# Varying an antibody Fv against an acyl carrier protein

The target was an acyl carrier protein from Bacillota.

Target sequence: MEKKRIIEAIHEQVKAADFDDHGKAVLSMKDVADGQLIMDVLEELKSDTTFDFDFDLDKMELTVHNPEDDLDGFIRRHPSPQKCK

The binder was an antibody Fv, with residues numbered sequentially along VH and VL rather than by an antibody convention.

Starting design: VH: EVQLVESGGGLVQPGGSLRLSCAASGFTVLYIEIHWVRQAPGKGLEWVASIDDFFGKTSYADSVKGRFTISADTSKNTAYLQMNSLRAEDTAVYYCARGGTGKDLGGGFSRALFYWGQGTLVTVSS VL: DIQMTQSPSSLSASVGDRVTITCRASQSVVILLAWYQQKPGKAPKLLIYSASYLQSGVPSRFSGSRSGTDFTLTISSLQPEDFATYYCQQSYSYPFTFGQGTKVEIK

A model of the two together, with the target as the first chain:
Amino acid sequence: MEKKRIIEAIHEQVKAADFDDHGKAVLSMKDVADGQLIMDVLEELKSDTTFDFDFDLDKMELTVHNPEDDLDGFIRRHPSPQKCK
Amino acid sequence: EVQLVESGGGLVQPGGSLRLSCAASGFTVLYIEIHWVRQAPGKGLEWVASIDDFFGKTSYADSVKGRFTISADTSKNTAYLQMNSLRAEDTAVYYCARGGTGKDLGGGFSRALFYWGQGTLVTVSS
Amino acid sequence: DIQMTQSPSSLSASVGDRVTITCRASQSVVILLAWYQQKPGKAPKLLIYSASYLQSGVPSRFSGSRSGTDFTLTISSLQPEDFATYYCQQSYSYPFTFGQGTKVEIK
Repeated sequence: MEKKRIIEAIHEQVKAADFDDHGKAVLSMKDVADGQLIMDVLEELKSDTTFDFDFDLDKMELTVHNPEDDLDGFIRRHPSPQKCK
Repeated sequence: EVQLVESGGGLVQPGGSLRLSCAASGFTVLYIEIHWVRQAPGKGLEWVASIDDFFGKTSYADSVKGRFTISADTSKNTAYLQMNSLRAEDTAVYYCARGGTGKDLGGGFSRALFYWGQGTLVTVSS
Repeated sequence: DIQMTQSPSSLSASVGDRVTITCRASQSVVILLAWYQQKPGKAPKLLIYSASYLQSGVPSRFSGSRSGTDFTLTISSLQPEDFATYYCQQSYSYPFTFGQGTKVEIK
């Protein structure tokens, strides 16, 4: 229930966000929930999604990254332990 | 358990319309790209369309642009393919498919299609 | 659009043989290349993603490799259940595109 509310709040901000040239947007979490709860929700959400995000606990800011606009950079930053390359 | 179930296939005349549904369970349609891939009888696979509902992005193959529309309804956890102005060459089995998540990727990045439905047949014939 | 040229179109091999299927992209897809197996009347099944990464539950006799824009699926010791059609697919650039498929028949 609280997880669903936090996810809906993030999605509403994403719909309104201005994404930069690298597919990133910075969202404020200050009025959403306490920082530990946000980190717990993001850890679960990360396992269920295809996009990336980074949470700055000190600033209460969430960076959401859509890889579509920076695919080569996204591949470099998310290397797999793979046989080729 | 991740499942995708297509429905809405059938026989339709050229120029007609049909809407396919992809009912999802075991994951949330909002959080991940959903794709439609088709296969004409005895032929290979052709990617048709994708939706990333979280970011509000859609993409289409040139062969279907302007005729097909992909959408999602998060309240029903279902994706749709609206097919208008159907042609004989649209005859195919239509699969819906889902990309991978952190659970599937082991820390890497991919847009491969990790889960597929069993398909629904669309026949466009006079 | 990125064209995926797959070869051979079909092959016959004996149980235990090493089988190699190739796929060439018309331009760079980096590592965003997947391999799928499809048996008659069934949906495709993911085998390999990111050129060389084995999907969970796929036998270790399957492997993938990349050299530039050339990609290879290898079955190290062909089994009777490997009778199927195999497809490569790039997911670097929309529209996503598949190779035309390789039908593998067991002698």

The site spanned helices, strands and loops of the target. It included a largely nonpolar patch around Val14, Phe51 and Val64, a more polar stretch from Lys46 to Asp52, and a helix bearing Leu71 and Ile75 that led into the C-terminal tail. All structures and effects of sequence changes were computed predictions, not measurements.

## 1. VH Y31L/D53P

In the starting design, VH Tyr31 in CDR-H1 lay against target Ile7, Leu45 and Thr49, while VH Asp53 in CDR-H2 only grazed target His11. For the Y31L/D53P variant, binding was expected to be stronger than that of the starting design, and both substitutions were kept.

Leu31 still met target Leu45 and Thr49 but no longer reached Ile7, and the backbone of Pro53 formed a hydrogen bond with target His11. Proline restricts backbone motion and may have steadied the loop, although the gain could not be assigned to either substitution alone.

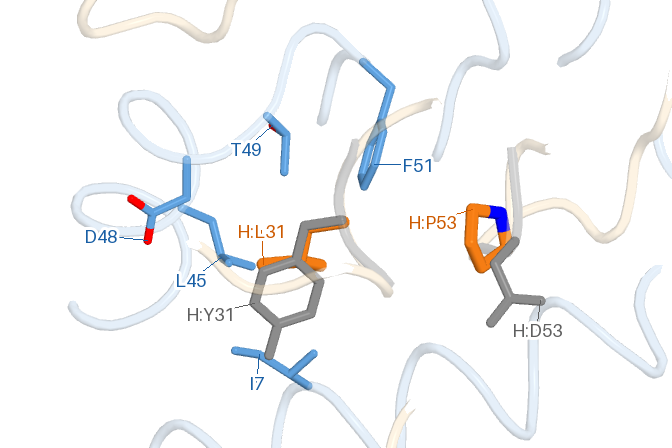
VH Y31L/D53P with target Ile7, Leu45, Asp48, Thr49 and Phe51, showing old side chains in gray, new ones in orange and target residues in blue. The close-ups each come from a single predicted structure, whose polar contacts are dashed; a bond that most other predictions lack is treated as absent in the text.

## 2. VH F54V and VL Y53F

VH Phe54 in CDR-H2 rested on target His11, Val14 and Phe51, and its backbone hydrogen-bonded to His11. VL Tyr53 in CDR-L2 lay against target Ser80 and Pro81. Together, F54V and Y53F severely compromised predicted affinity, and neither was kept.

The variant could not be placed reliably on the target, so its contacts were unknown. A short, branched valine probably covered less nonpolar surface than the phenyl ring, but losing the tyrosine hydroxyl may also have mattered.

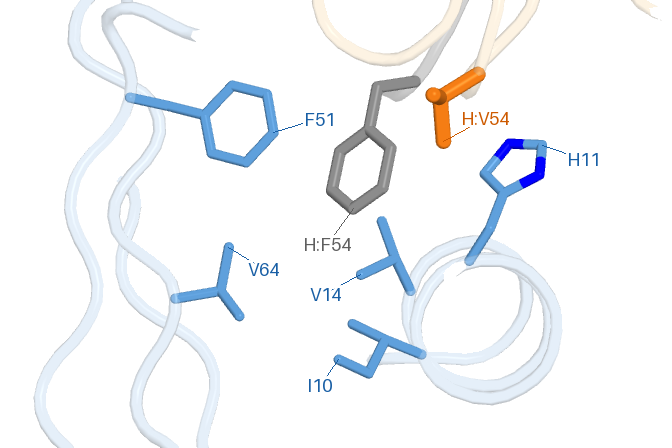
VH F54V, overlaid on the earlier design's pose, with target Ile10, His11, Val14, Phe51 and Val64.

## 3. VH D52N

VH Asp52 in CDR-H2 had no consistent contact with the target. When D52N was modeled, the stability of the complex was essentially unaffected, and the substitution was not adopted.

Asn52 made no consistent contact either. Exchanging a carboxylate for a neutral amide of similar size apparently mattered little in this sequence background.

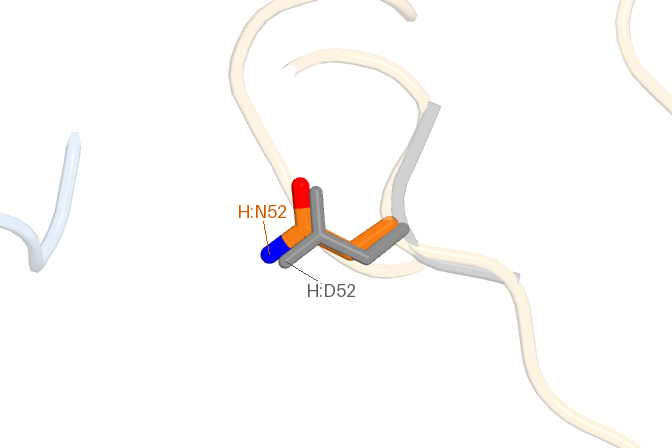
VH D52N, with no target residue near enough to be drawn.

## 4. VH F54L/G108R

This variant put leucine in place of VH Phe54, the ring against target His11, Val14 and Phe51. It also put arginine in place of VH Gly108 in CDR-H3, which skimmed the target from His78 to Pro81. The predicted consequence of F54L/G108R was much worse binding, and the pair was discarded.

No dependable arrangement of the complex emerged. Leucine may have been a poor substitute for the flat ring, arginine may have crowded the target's tail, or both.

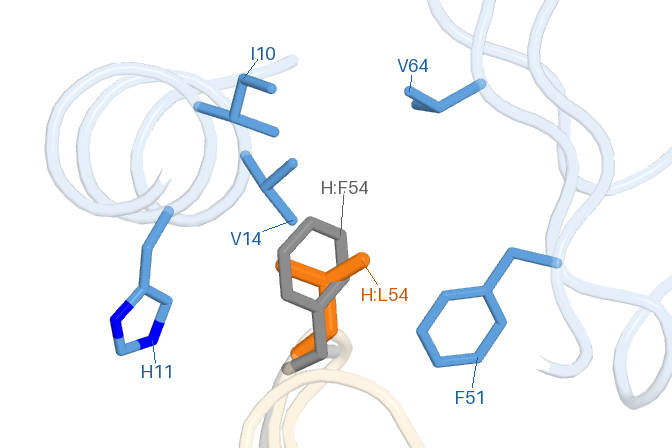
VH F54L with target Ile10, His11, Val14, Phe51 and Val64.

## 5. VL S52D/Y53N

In CDR-L2, VL Ser52 lightly touched target Lys83, and VL Tyr53 leaned on target Ser80 and Pro81. For S52D/Y53N, the prediction was improved binding relative to the best design so far, so both were carried forward.

Asn53 traded the ring's packing for a hydrogen bond to target Ser80. Asp52 still only brushed target Lys83, but placed a negative charge near that positive side chain. Small polar residues plausibly suited this polar tail, though their separate contributions were not tested.

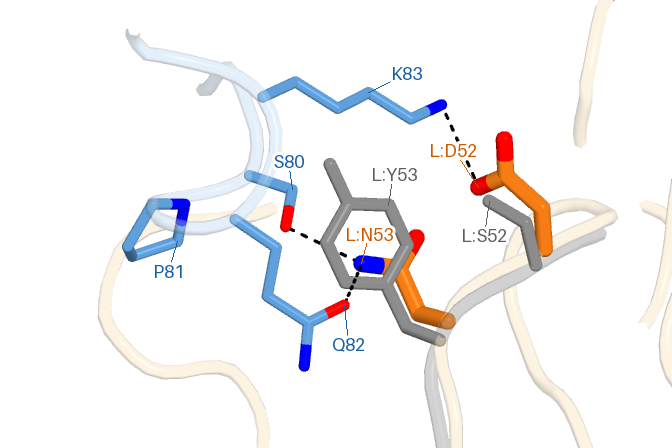
VL S52D/Y53N with target Ser80, Pro81, Gln82 and Lys83.

## 6. VL L54I

VL Leu54, the next residue in CDR-L2, did not steadily touch the target. When L54I was introduced into the best design so far, predicted binding was left essentially unchanged, and leucine stayed.

Ile54 also remained out of contact, so swapping these hydrophobic isomers probably changed little of the surface that the target met.

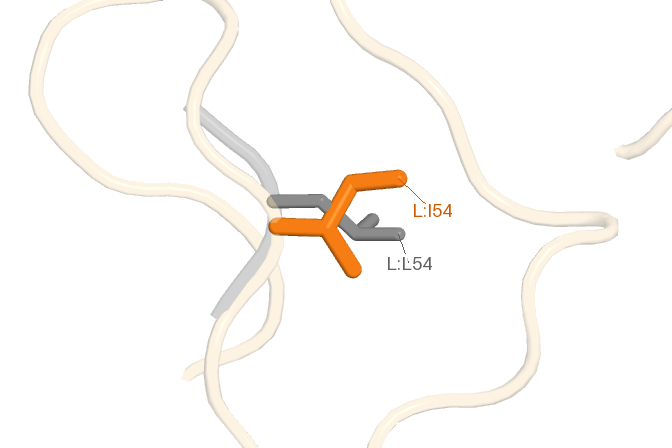
VL L54I, with no target residue within drawing range.

## 7. VH G102R

VH Gly102 in CDR-H3 formed a backbone-to-backbone hydrogen bond with target Thr49. The G102R variant was expected to bind more strongly than the best design so far, and it took that design's place.

Arg102 preserved the backbone bond and added a salt bridge to target Asp52. It also hydrogen-bonded to the backbone of target Lys46, Thr50 and Phe51 and lay along Lys46, Ser47 and Thr50. Arginine's long, positively charged side chain can donate hydrogen bonds to both carbonyls and carboxylates, which likely explained the gain.

Elsewhere, VH Gly108 gained a backbone hydrogen bond with target Pro79, while VH Thr101 and Phe109 lost their packing against target Thr49 and His78, respectively.

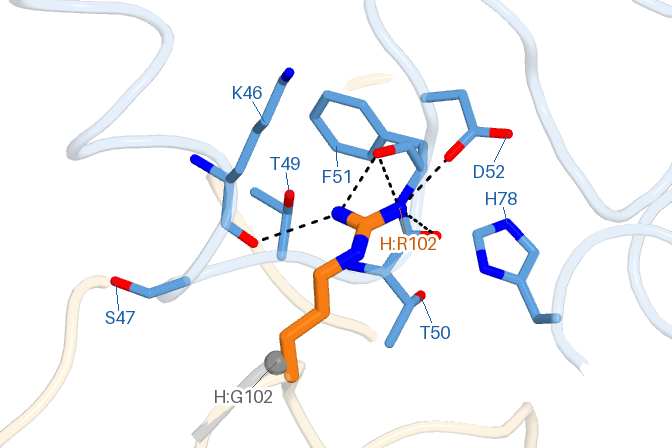
VH G102R with target Lys46, Ser47, Thr49, Thr50, Phe51, Asp52 and His78.

## 8. VL Y92V

VL Tyr92 in CDR-L3 sat against target Leu71 and Asp72 and hydrogen-bonded to the latter. The Y92V substitution spared predicted affinity without improving it, and was not kept.

Val92 retained only a glancing contact with target Leu71. The tyrosine's interactions apparently contributed little net stability, perhaps because water could satisfy target Asp72 about as well.

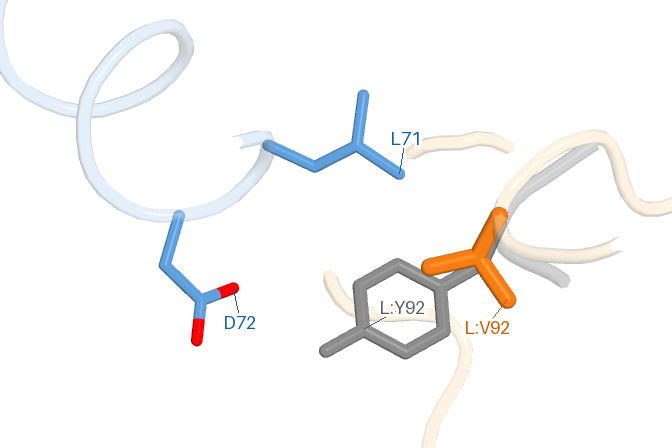
VL Y92V with target Leu71 and Asp72.

## 9. VL Y92H

Histidine, a smaller polar ring, was next tried in place of VL Tyr92 and its contacts with target Leu71 and Asp72. When Y92H was modeled, the complex was about as stable as before, and tyrosine remained.

Like valine, His92 scarcely reached target Leu71 and lost the bond to Asp72. Similar results from such different side chains suggested a tolerant position: a visible contact need not be an important one.

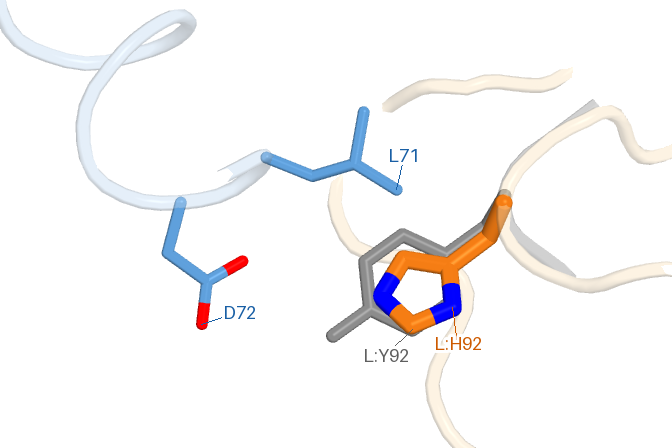
VL Y92H with target Leu71 and Asp72.

## 10. VH I32Q

VH Ile32 in CDR-H1 made no lasting contact with the target. The computed consequence of I32Q was better binding, and glutamine was carried forward.

Gln32 formed a hydrogen bond to the backbone of target Asp48, and VH Thr101 regained its packing against target Thr49. The amide probably helped by offering a polar partner that isoleucine's hydrocarbon side chain could not.

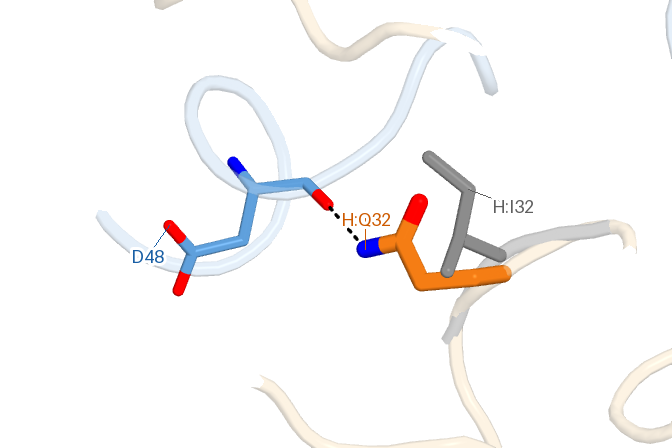
VH I32Q with target Asp48.

## 11. VH P53N/F109V

VH Pro53 hydrogen-bonded through its backbone to target His11, while VH Phe109 in CDR-H3 nestled among target Thr50, Pro67, Leu71 and Phe74. For P53N/F109V, the prediction was greatly weakened binding relative to the best design so far, and both were rejected.

Asn53 kept the backbone bond, but Val109 met a different set of target residues: Phe74, Ile75 and His78. VL Leu32 gained contact with target Leu71 as VH Arg111 lost it. VL Ile31 also parted from target Ile75, and VL Asn53 lost its bond to target Ser80. Removing the large ring may have unsettled this side of the interface, although a cost from losing proline's rigidity could not be excluded.

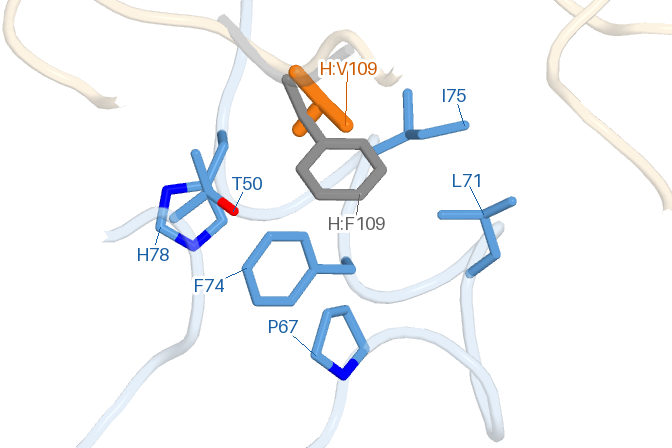
VH F109V with target Thr50, Pro67, Leu71, Phe74, Ile75 and His78.

## 12. VH L31Q/F55L

VH Leu31 touched target Leu45 and Thr49, and VH Phe55 in CDR-H2 was surrounded by target Val14, Phe19, Phe51, Val64 and Asn66. When L31Q/F55L was introduced into the best design so far, predicted binding was sharply weakened, and the variant was dropped.

The modeled complex was too uncertain for contacts to be read. Either substitution could have eroded hydrophobic packing, glutamine by adding polarity and leucine by filling less space.

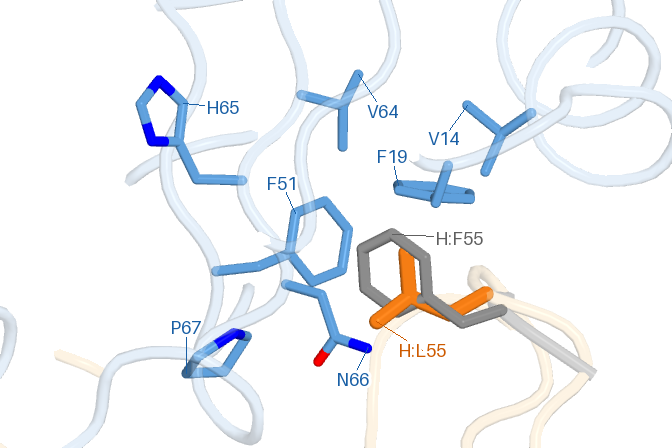
VH F55L with target Val14, Phe19, Phe51 and Val64 through Pro67.

## 13. VH L31I/R102G

Here isoleucine replaced VH Leu31, beside target Leu45 and Thr49. Glycine returned in place of VH Arg102, which engaged target Asp52 and the nearby backbone. For L31I/R102G, binding was expected to be far weaker than that of the best design so far, which was retained.

Ile31 touched target Thr49 but not Leu45, and Gly102 kept only the backbone bond to Thr49. VH Phe109 recovered its contact with target His78. Since G102R alone had helped earlier, losing arginine probably explained at least part of the decline, while isoleucine's share remained unknown.

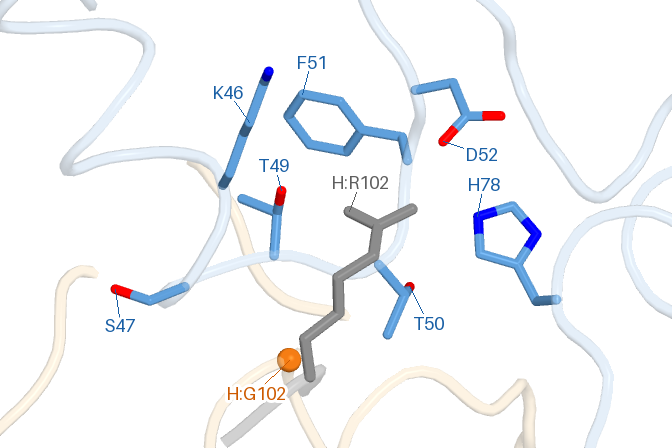
VH R102G with target Lys46, Ser47, Thr49, Thr50, Phe51, Asp52 and His78.

## 14. VH F54L

VH Phe54, still against target His11, Val14 and Phe51, was now changed on its own. The F54L substitution heavily compromised modeled affinity, so phenylalanine stayed.

Leu54 touched target His11 and Phe51 but lost both the Val14 contact and the backbone hydrogen bond to His11. VL Leu32 picked up a contact with target Leu71. Hydrophobicity alone therefore seemed insufficient at VH position 54, where the ring's size and shape probably mattered. This also fitted the earlier paired variants carrying valine or leucine there.

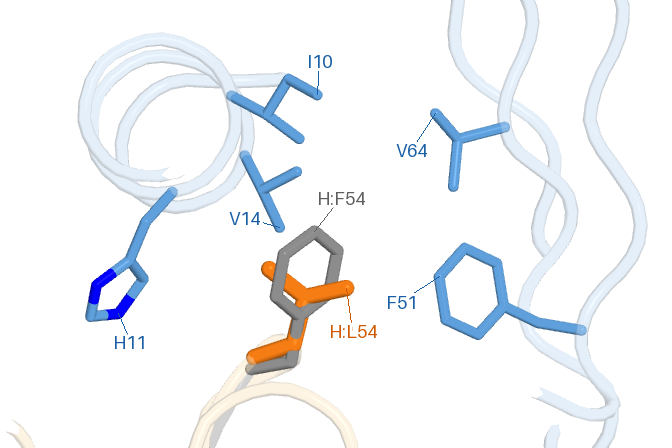
VH F54L with target Ile10, His11, Val14, Phe51 and Val64.

## 15. VH D52N

In the best design so far, VH Asp52 now grazed target Asn66. When D52N was modeled in this background, the complex was stabilized, and the substitution was kept.

Asn52 made only faint contact with target Phe51 and Asn66. VH Arg102 gained packing against target His78 but lost its bond to the Lys46 backbone, while VH Thr101 and Lys103 stopped packing against target Thr49 and Ser47, respectively. These contacts did not clearly explain the gain. Because D52N had been neutral in variant 3, any benefit of removing the charge probably depended on the substitutions adopted since.

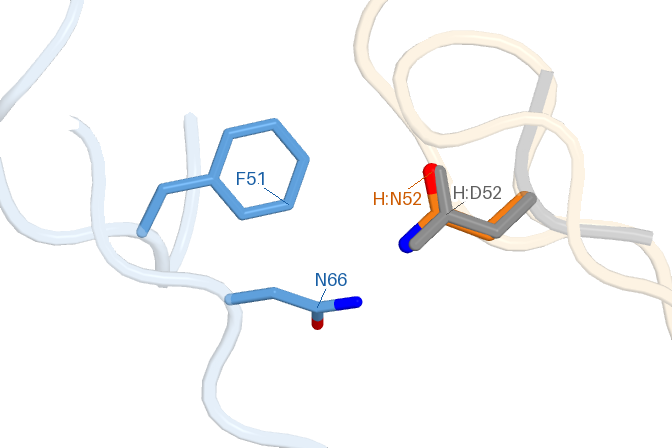
VH D52N with target Phe51 and Asn66.

## The final design and what the predictions favored

Variant 15 was the best design overall, with a confidently modeled interface and much stronger predicted binding than the start. It carried VH Y31L/I32Q/D52N/D53P/G102R and VL S52D/Y53N.

Final design: VH: EVQLVESGGGLVQPGGSLRLSCAASGFTVLLQEIHWVRQAPGKGLEWVASINPFFGKTSYADSVKGRFTISADTSKNTAYLQMNSLRAEDTAVYYCARGGTRKDLGGGFSRALFYWGQGTLVTVSS VL: DIQMTQSPSSLSASVGDRVTITCRASQSVVILLAWYQQKPGKAPKLLIYSADNLQSGVPSRFSGSRSGTDFTLTISSLQPEDFATYYCQQSYSYPFTFGQGTKVEIK

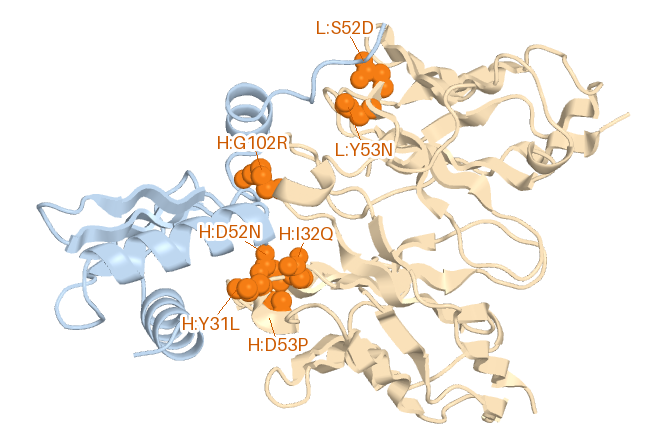
The whole final complex, with the target in pale blue, the binder in pale orange and side chains that differ from the start as orange spheres.

On the target's nonpolar surfaces, the predictions favored aromatic rings: VH Phe54 and Phe55 around target Val14 and Phe51, and VH Phe109 against target Pro67, Leu71 and Phe74. The evidence was firmest for Phe54, the only one changed alone. VH Leu31 and Pro53 were favored as a pair.

Along the polar stretch, they favored a long, positive side chain, VH Arg102, reaching target Asp52 and the nearby backbone, and an amide, VH Gln32, at the backbone of target Asp48. At the tail, they favored the small polar pair VL Asp52 and Asn53, which in the final model formed a salt bridge to target Lys83 and a hydrogen bond to target Ser80, respectively. Neutral VH Asn52 helped only in the later background, while VL positions 54 and 92 tolerated the substitutions tried.

The predictions argued against shrinking VH Phe54, even to another hydrophobic residue. On the less direct evidence of paired substitutions, they also argued against shrinking VH Phe55 or Phe109, or giving up VH Arg102.